# Editing a nanobody against Death on curing protein

The target was the Death on curing protein from Sporolactobacillus.

Target sequence: MTTYLTKGQIVYLNAFLIKRYSSSEDIGIKEPNLLDSAINRPKQSAFGEEAYKTLFEKSAALFQSLAQNHPFYNANKRTAYAALKAFLLQNGYSIEAEQQEKEDFTVKISDQENKVGINEISIWIENHSISKS

Starting nanobody, numbered sequentially along the chain: EVQLVESGGGLVQAGGFLRLSCELRGSTLSDSHMAWFRQAPGKEREFVAGMPYGSFILEFVKGRFTISRDNAKSTVYLQMSSLKPEDTAIYFCARPEMDDDDDFAPLIIYWGRGTQVTVSS

Folding the sequences together gives this model.
Amino acid sequence: MTTYLTKGQIVYLNAFLIKRYSSSEDIGIKEPNLLDSAINRPKQSAFGEEAYKTLFEKSAALFQSLAQNHPFYNANKRTAYAALKAFLLQNGYSIEAEQQEKEDFTVKISDQENKVGINEISIWIENHSISKS
Amino acid sequence: EVQLVESGGGLVQAGGFLRLSCELRGSTLSDSHMAWFRQAPGKEREFVAGMPYGSFILEFVKGRFTISRDNAKSTVYLQMSSLKPEDTAIYFCARPEMDDDDDFAPLIIYWGRGTQVTVSS
Repeated sequence: MTTYLTKGQIVYLNAFLIKRYSSSEDIGIKEPNLLDSAINRPKQSAFGEEAYKTLFEKSAALFQSLAQNHPFYNANKRTAYAALKAFLLQNGYSIEAEQQEKEDFTVKISDQENKVGINEISIWIENHSISKS
Repeated sequence: EVQLVESGGGLVQAGGFLRLSCELRGSTLSDSHMAWFRQAPGKEREFVAGMPYGSFILEFVKGRFTISRDNAKSTVYLQMSSLKPEDTAIYFCARPEMDDDDDFAPLIIYWGRGTQVTVSS
């Protein structure tokens, strides 16, 4: 059974990351409806069937939505990756990638004009994930 | 075993003051990430304030609430002033467990039992 992140957890991550890495930037939710949309996307279903069936597809949906929707005033990309990592850890996986590689991929998926699909994102996540047992 | 014990809640008139306390047991407070959350009836638990790297507080309570700690007493405080009826909630102390990675990701949030704050108009 999938354990989902709450809005409170993601807001905490955003606030923490700003204070740690960019403390002069404003903390806050810029677009509350876009934050709610991102948080709920992994849970979506249609015609009685989940839209995102695997853990990695669910994590991809969350990651992409936070990176693209820009729900916070600041640190949206960093928060998106931190939320991805937290989501996977709560579900028994550790994601590990070189710093440059994770930055490049986060930027790539943030581009609404260049549509990277959920399948491609989920494959990348799965390939970099290690089961925690 | 990490344990969090909240106290200081109660019934208070609008415009009043309360100081919530959270004692941390089973871990060292000086190295701990600590936060306050609250949950109003019928709503999801929401983040209110946190530390370290300086205190940080969300806009809806900025200027009214402050977070602080006393390492000698292993206690974190939430000082609440200018209280409003919409601040009525159960307030939870929380300790997120952070990994050492640069992209912090809490594995577990340890919760206290919560302390009720009721603000009458």

Every structure and outcome here was predicted by a model, and none was measured in an experiment.

## Round 1: G54→R

The edit G54→R replaced a glycine in the binder's CDR2 loop that had no consistent contact with the target. Its predicted effect on binding was strongly negative.

The variant could not be placed reliably on the target. Arginine may have crowded the loop or been repelled by nearby target K19, or the backbone may have needed glycine's flexibility.

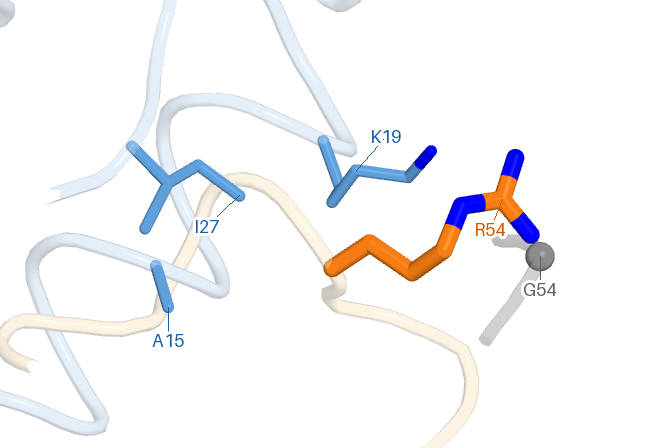
G54→R, overlaid on the earlier pose near target A15, K19 and I27, with the old residue gray, the new one orange and the target's residues blue. Here and below, any dashes link polar atoms that lie close in one sampled model; the text counts only contacts that most of the models share.

## Round 2: Y53→L, D99→L and D103→A

Binder Y53 had rested against target F16, K19 and R20. In CDR3, D99 had formed a salt bridge with target K85, and D103 had grazed target Q99. Changing the binder by Y53→L, D99→L and D103→A severely impaired modelled binding.

No dependable pose emerged. Losing an aromatic ring and a salt bridge together could explain this, but the edits' effects could not be separated.

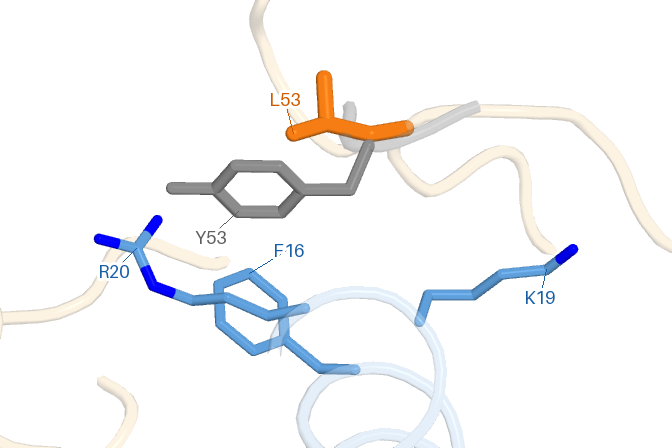
Y53→L beside target F16, K19 and R20.

## Round 3: Y53→R

Y53→R exchanged the ring lying against target F16, K19 and R20 for a flexible, positively charged side chain. Predicted affinity after this edit was sharply reduced.

The binder's placement was again uncertain. As a lone edit, this showed that position 53 mattered. Tyrosine probably offered a useful flat surface, whereas arginine brought positive charge toward two basic target residues.

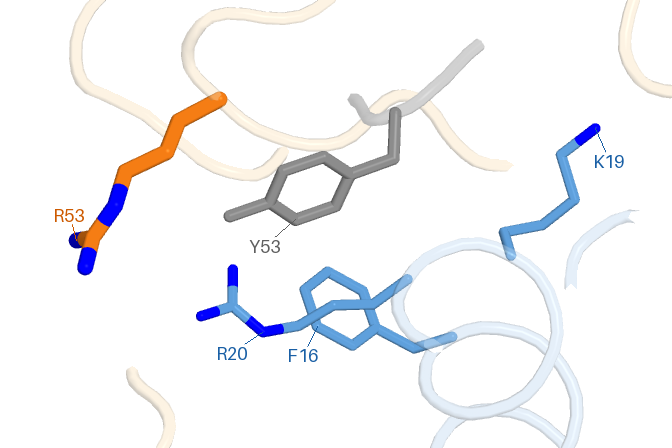
Y53→R, overlaid on the earlier pose, with target F16, K19 and R20.

## Round 4: F56→Y and D103→S

Binder F56 had nestled among target Y12, A15, F16 and K19, while binder D103 had only brushed target Q99. For the variant with F56→Y and D103→S, computed affinity declined steeply.

There was no trustworthy complex to inspect. Tyrosine's hydroxyl may have been costly to bury in a largely nonpolar site, though removing the charge at 103 could also have contributed.

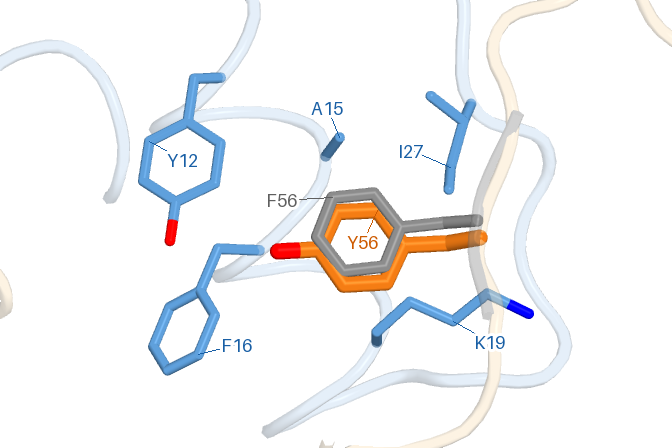
F56→Y among target Y12, A15, F16, K19 and I27.

## Round 5: Y53→L, L58→R and F104→I

Y53→L returned, alongside L58→R and F104→I. The tyrosine had contacted target F16, K19 and R20, the leucine had leaned on target V11, and the phenylalanine had skimmed target A82. Under these edits, predicted affinity went down.

Binder L53 retained only target R20, R58 still met target V11, and I104 just reached target Y21. Reduced coverage at 53 was a plausible cost. Since this variant kept a pose, Y53→L alone probably did not account for round 2.

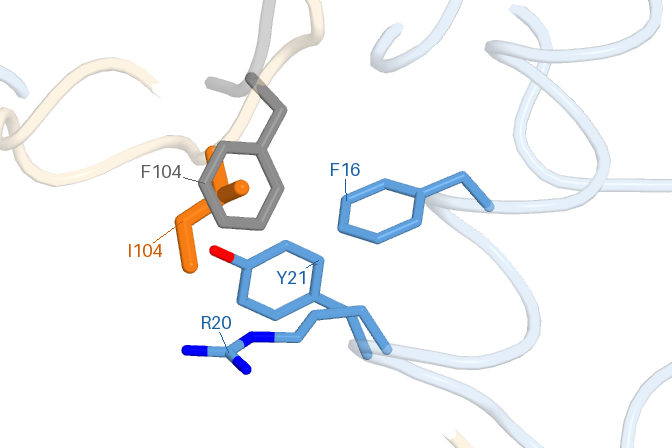
F104→I with target F16, R20 and Y21.

## Round 6: L58→M and A105→L

L58→M altered the binder's contact with target V11, and A105→L enlarged an alanine that had scarcely reached target L13, A82 and K85. The pair was predicted to leave the binder far better able to bind, and the variant became the incumbent, the design on which further edits were made.

The pose shifted. Binder M58 touched target V11 and I27, while L105 settled against target L17 and A82. Binder D103 gained a salt bridge to target K85, and P106 met target Y12 and F16. Fuller hydrophobic packing likely helped, although neither edit was tested alone.

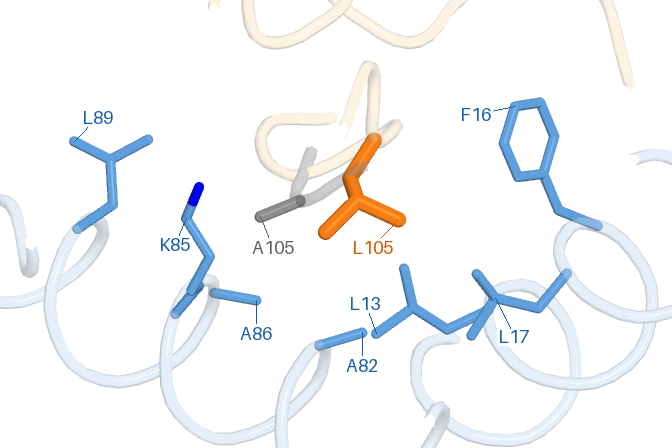
A105→L among target L13, F16, L17, A82, K85, A86 and L89.

## Round 7: S55→D and I108→L

S55→D put an acid where serine had lightly touched target K19, and I108→L reshaped a side chain resting on target L89. The computed effect on binding was negative.

Binder D55 still only grazed target K19, without a salt bridge, and L108 had no stable partner. Binder M58 also lost target I27, and I109 lost target Y12. Packing had apparently been given up for no electrostatic return.

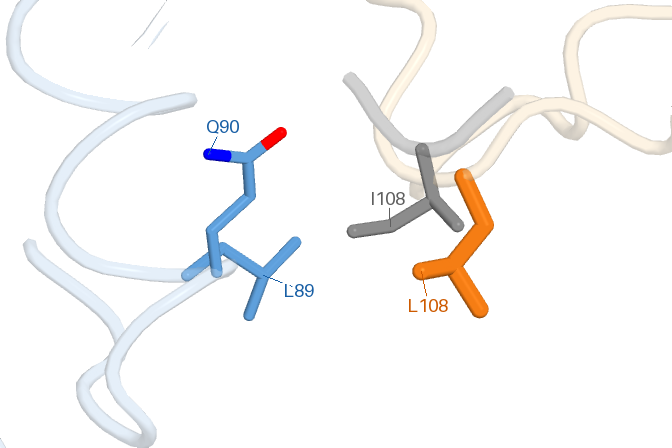
I108→L near target L89 and Q90.

## Round 8: I57→Y, D100→Y and D101→E

Binder I57 and D100 had lacked lasting target contacts, while D101 had formed a salt bridge with target K85. What followed from I57→Y, D100→Y and D101→E was an enhancement of predicted binding, and all three joined the incumbent.

Binder Y57 brushed target I27, and neither Y100 nor E101 held a contact. Binder D102 now bridged to target K85 and K102, while D103 released target K85, M58 lost target I27 and L105 lost target L17. The benefit may have come indirectly, from a rearrangement of CDR3's charge pairs.

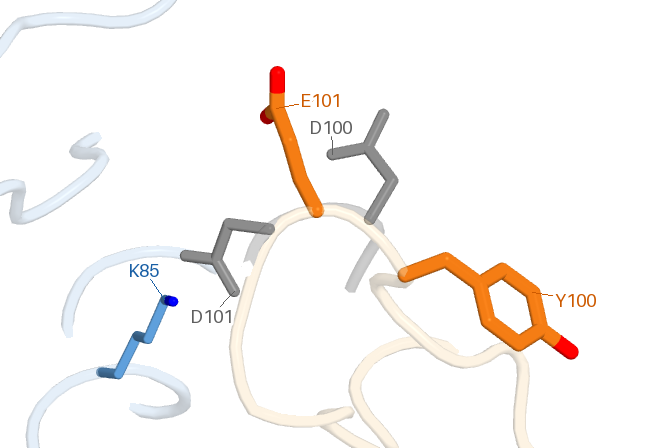
D101→E and D100→Y with target K85.

## Round 9: H33→V and Y53→E

H33→V changed a CDR1 residue lying on target F16. Y53→E removed the ring that covered target F16, K19 and R20 and by now also hydrogen-bonded to that arginine. Modelled affinity afterward was greatly reduced.

Binder V33 kept the contact with target F16, and E53 made a salt bridge with target R20. The charge pair seemed a poor substitute for tyrosine's broad packing, though valine may have shared the blame.

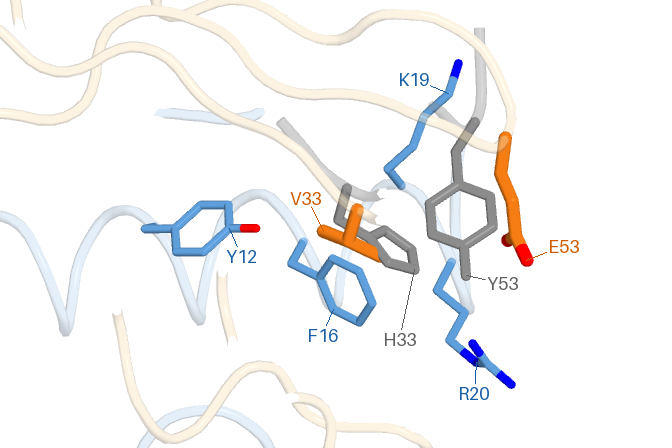
Y53→E and H33→V beside target Y12, F16, K19 and R20.

## Round 10: Y57→L

Y57→L replaced a tyrosine that had made only glancing contact with target I27. For this variant, predicted affinity declined.

Binder L57 found no regular partner, and its neighbor F56 lost contact with target I27. Tyrosine may therefore have helped position CDR2 despite touching little itself.

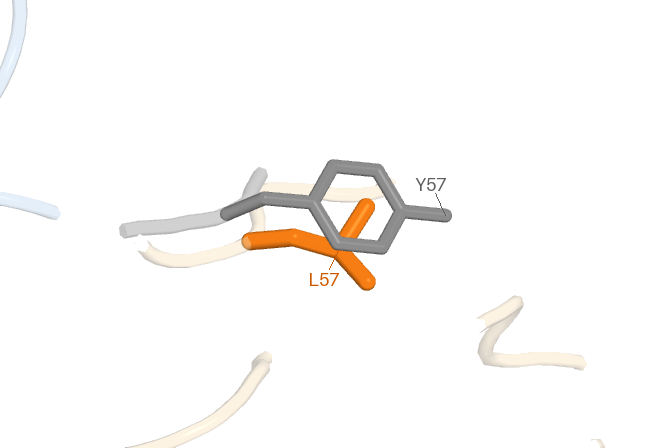
Y57→L, with no target residue close enough to be drawn.

## Round 11: P52→S

P52→S replaced a CDR2 proline with no persistent target contact. Under this edit, computed affinity went up, and S52 was carried forward.

Binder S52 sat against target F16, while H33 lost its contact with that ring. The gain belonged to this one edit, perhaps because removing proline's backbone constraint let the loop fit the target helix more closely.

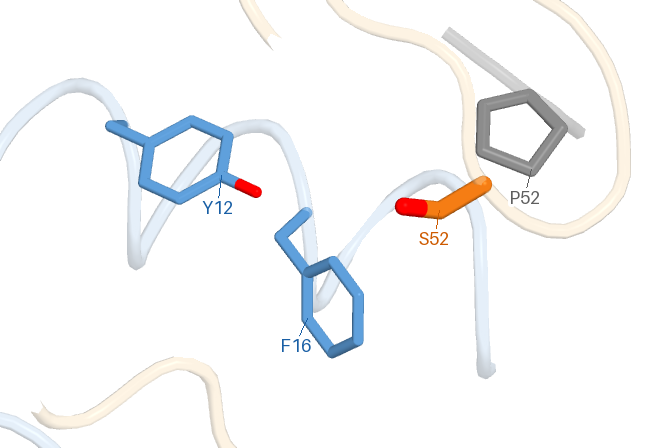
P52→S near target Y12 and F16.

## Round 12: G54→D, P96→Y and I108→M

Binder G54 had grazed target K19, P96 had pressed against target Y12, and I108 had rested on target L89. Together, G54→D, P96→Y and I108→M were expected to leave the binder less able to bind.

Binder D54 leaned on target K19 and Y96 kept target Y12, but M108 made no lasting contact. Binder F37 lost target Y12, and both S52 and Y53 lost target F16. One possibility was that the bulkier residue at 96 displaced other side chains from these two rings.

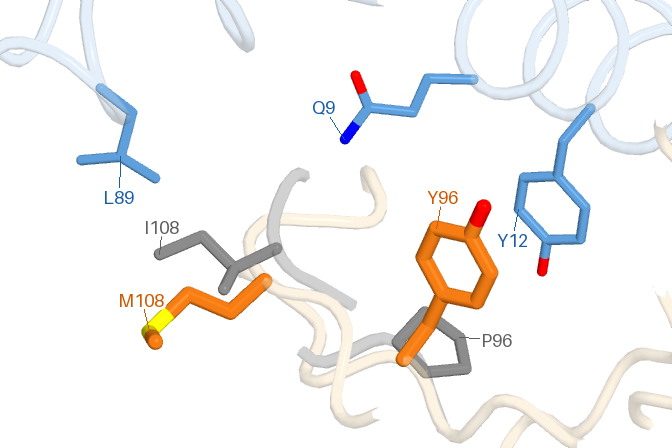
P96→Y and I108→M with target Q9, Y12 and L89.

## Round 13: S52→V and Y53→R

S52→V and Y53→R changed two residues touching target F16, with the tyrosine also reaching target R20. Their modelled effect on binding was negative.

Binder V52 preserved the contact with target F16, whereas R53 had no stable hold on the target. Given round 3, arginine was the likelier cause.

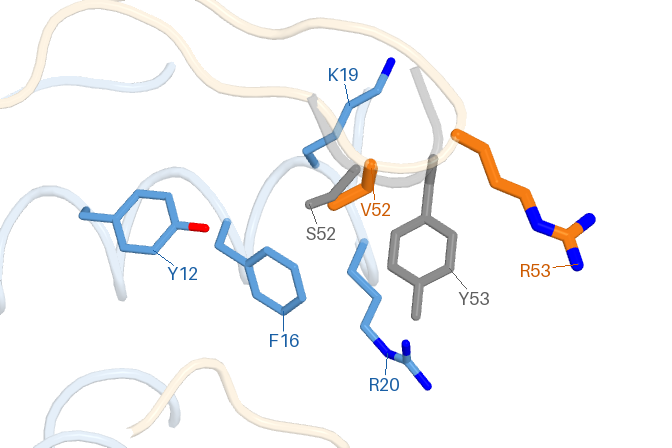
S52→V and Y53→R beside target Y12, F16, K19 and R20.

## Round 14: M98→G and F104→V

Binder M98 had lain against target F16, and F104 had skimmed target F16 and R20. Trimming them with M98→G and F104→V had about no net effect on predicted binding, so the incumbent stayed.

Binder G98 lost its contact and V104 met target K85. Binder Y100 and L105 moved onto target F16, while D102 lost its bridge to target K85 and P106 left target Y12 and L13. CDR3 apparently compensated by covering the same ring with other residues.

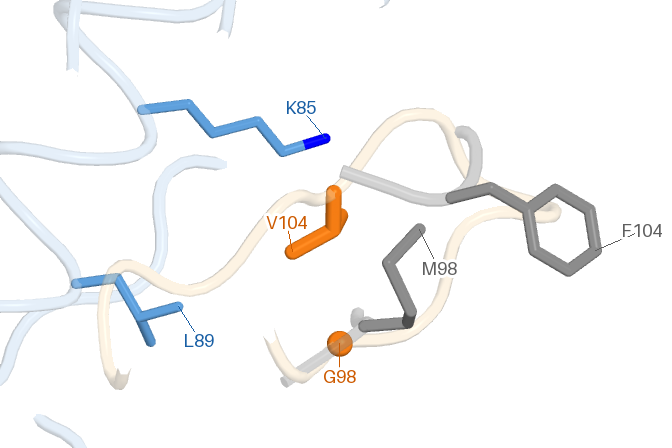
F104→V and M98→G near target K85 and L89, with the old binder overlaid on the new pose.

## Round 15: P96→Y and D102→Q

P96→Y again enlarged the proline against target Y12, while D102→Q neutralized the acid bridging target K85 and K102. This variant's computed affinity declined.

Binder Y96 still met target Y12, but Q102 merely brushed target E96 and A97. Binder H33, E44 and F47 gained contacts with target F16, T6 and G8, respectively, while binder F37, F47 and F56 lost target Y12, A15 and F16. The missing salt bridges probably hurt. Both Y96 variants had also separated binder F37 from target Y12, which suggested crowding.

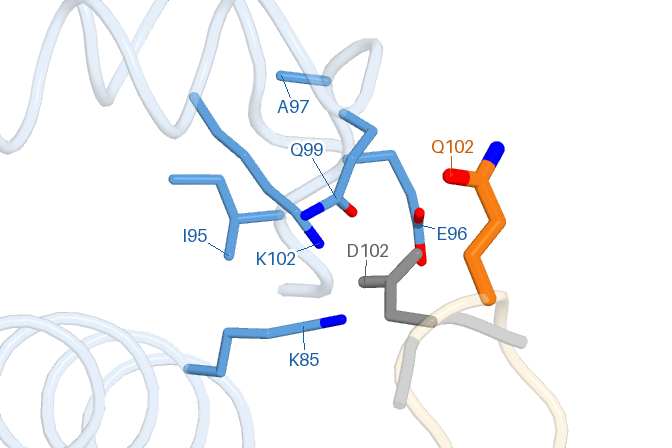
D102→Q among target K85, I95, E96, A97, Q99 and K102.

## Round 16: E101→H and L107→Y

Binder E101 had sat near the like charge of target E96, and L107 had contacted target K85, A86 and L89. Under E101→H and L107→Y, predicted affinity held roughly steady, and neither edit was kept.

Binder H101 lay against target E96 and hydrogen-bonded to it, while Y107 retained target A86 and L89 but not K85. Binder D99 gained target L89, and F104 gained target R20. The contacts did not explain why relieving a likely repulsion brought no clear gain.

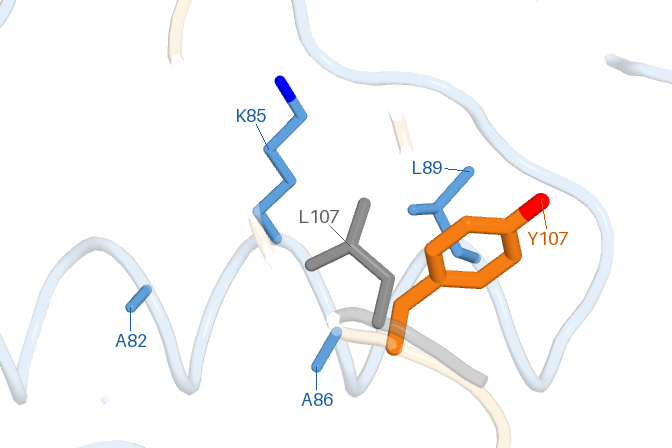
L107→Y beside target A82, K85, A86 and L89.

## Round 17: F56→M and P106→S

Binder F56 had touched target Y12, A15, F16, K19 and I27, and P106 had covered target Y12, L13 and F16. F56→M with P106→S was predicted to leave the binder better able to bind, making this variant the incumbent.

Binder M56 kept the same partners, while S106 lightly touched target A86, L89 and Q90. Binder H33 regained target F16, Y53 regained target K19, and D103 bridged to target R20, although L107 lost target L89. Position 56 evidently did not require a ring. A pliable methionine, a freer CDR3 backbone or both may have improved the fit.

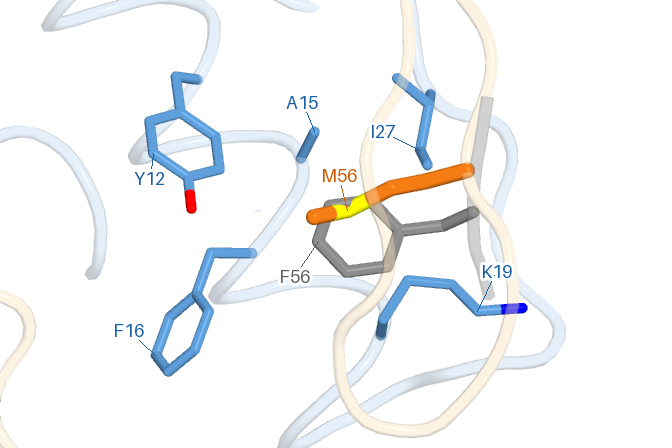
F56→M among target Y12, A15, F16, K19 and I27.

## Round 18: S52→Q, Y53→S and S106→T

Binder S52 had contacted target F16, Y53 had covered target F16, K19 and R20 with a hydrogen bond to the arginine, and S106 had grazed target A86, L89 and Q90. The predicted effect of S52→Q, Y53→S and S106→T on binding was strongly negative.

In a shifted pose, binder Q52 scarcely reached target F16, S53 had no firm contact, and T106 rested on target L89. Binder H33 hydrogen-bonded to target Y12 and M98 lay against it, but binder F37 left that ring. Binder D102 and D103 lost their bridges to target K85 and R20. Removing the tyrosine likely contributed, as every variant lacking it had fared worse.

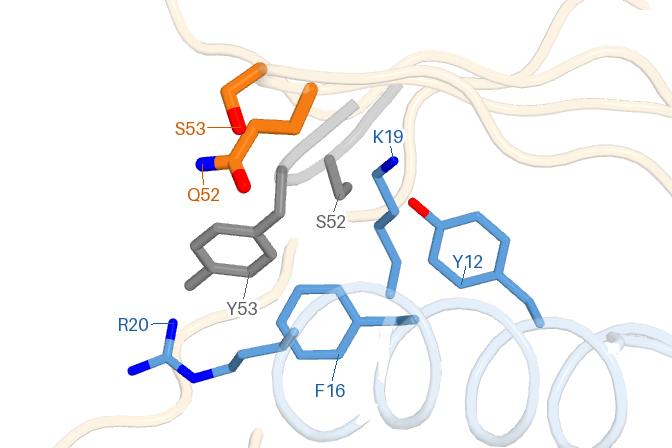
Y53→S and S52→Q with target Y12, F16, K19 and R20.

## The final design

The best design came from round 17 and was predicted to bind far better than the start, with a confidently modelled interface. It carried P52→S, F56→M, I57→Y, L58→M, D100→Y, D101→E, A105→L and P106→S.

Final sequence: EVQLVESGGGLVQAGGFLRLSCELRGSTLSDSHMAWFRQAPGKEREFVAGMSYGSMYMEFVKGRFTISRDNAKSTVYLQMSSLKPEDTAIYFCARPEMDYEDDFLSLIIYWGRGTQVTVSS

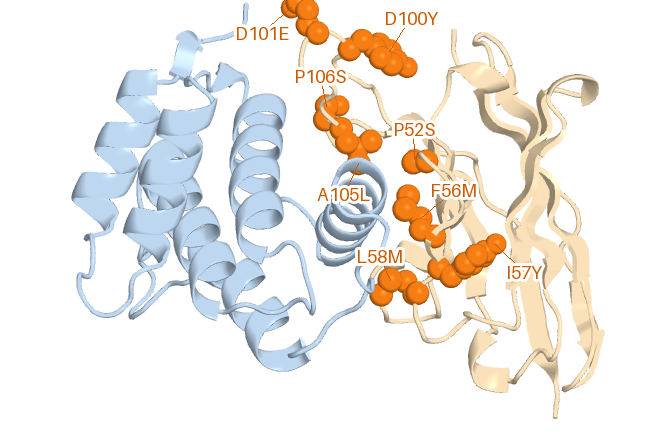
The final complex, with the target pale blue, the binder pale orange and side chains that differ from the start as orange spheres.

## What this target wants from a binder

The predictions favored broad, mostly nonpolar coverage of the target helix bearing Y12 and F16. Binder A35, F37, F47 and P96 surrounded target Y12, while binder H33, S52, Y53 and M98 met target F16. Binder M56 and L105 spanned both rings.

In CDR2, they favored serine over proline at 52, tyrosine at 53, tyrosine over leucine at 57, and flexible hydrophobic side chains at 56 and 58, although both methionines arrived with other edits. The preferred CDR3 had leucines at 105 and 107, the latter touching target L5, Q9, L13 and A86 and making backbone hydrogen bonds to target Q9 and Q90. Acids at binder 102 and 103 paired with target K85 and R20.

The clearest change to avoid in the binder was replacing Y53, even with a residue that formed a salt bridge. The predictions also disfavored arginine at 54 and, on the weaker evidence of combined edits, aspartate at 54 or 55, tyrosine at 56 or 96, substitutions at I108, and loss of the acids at 102 and 103.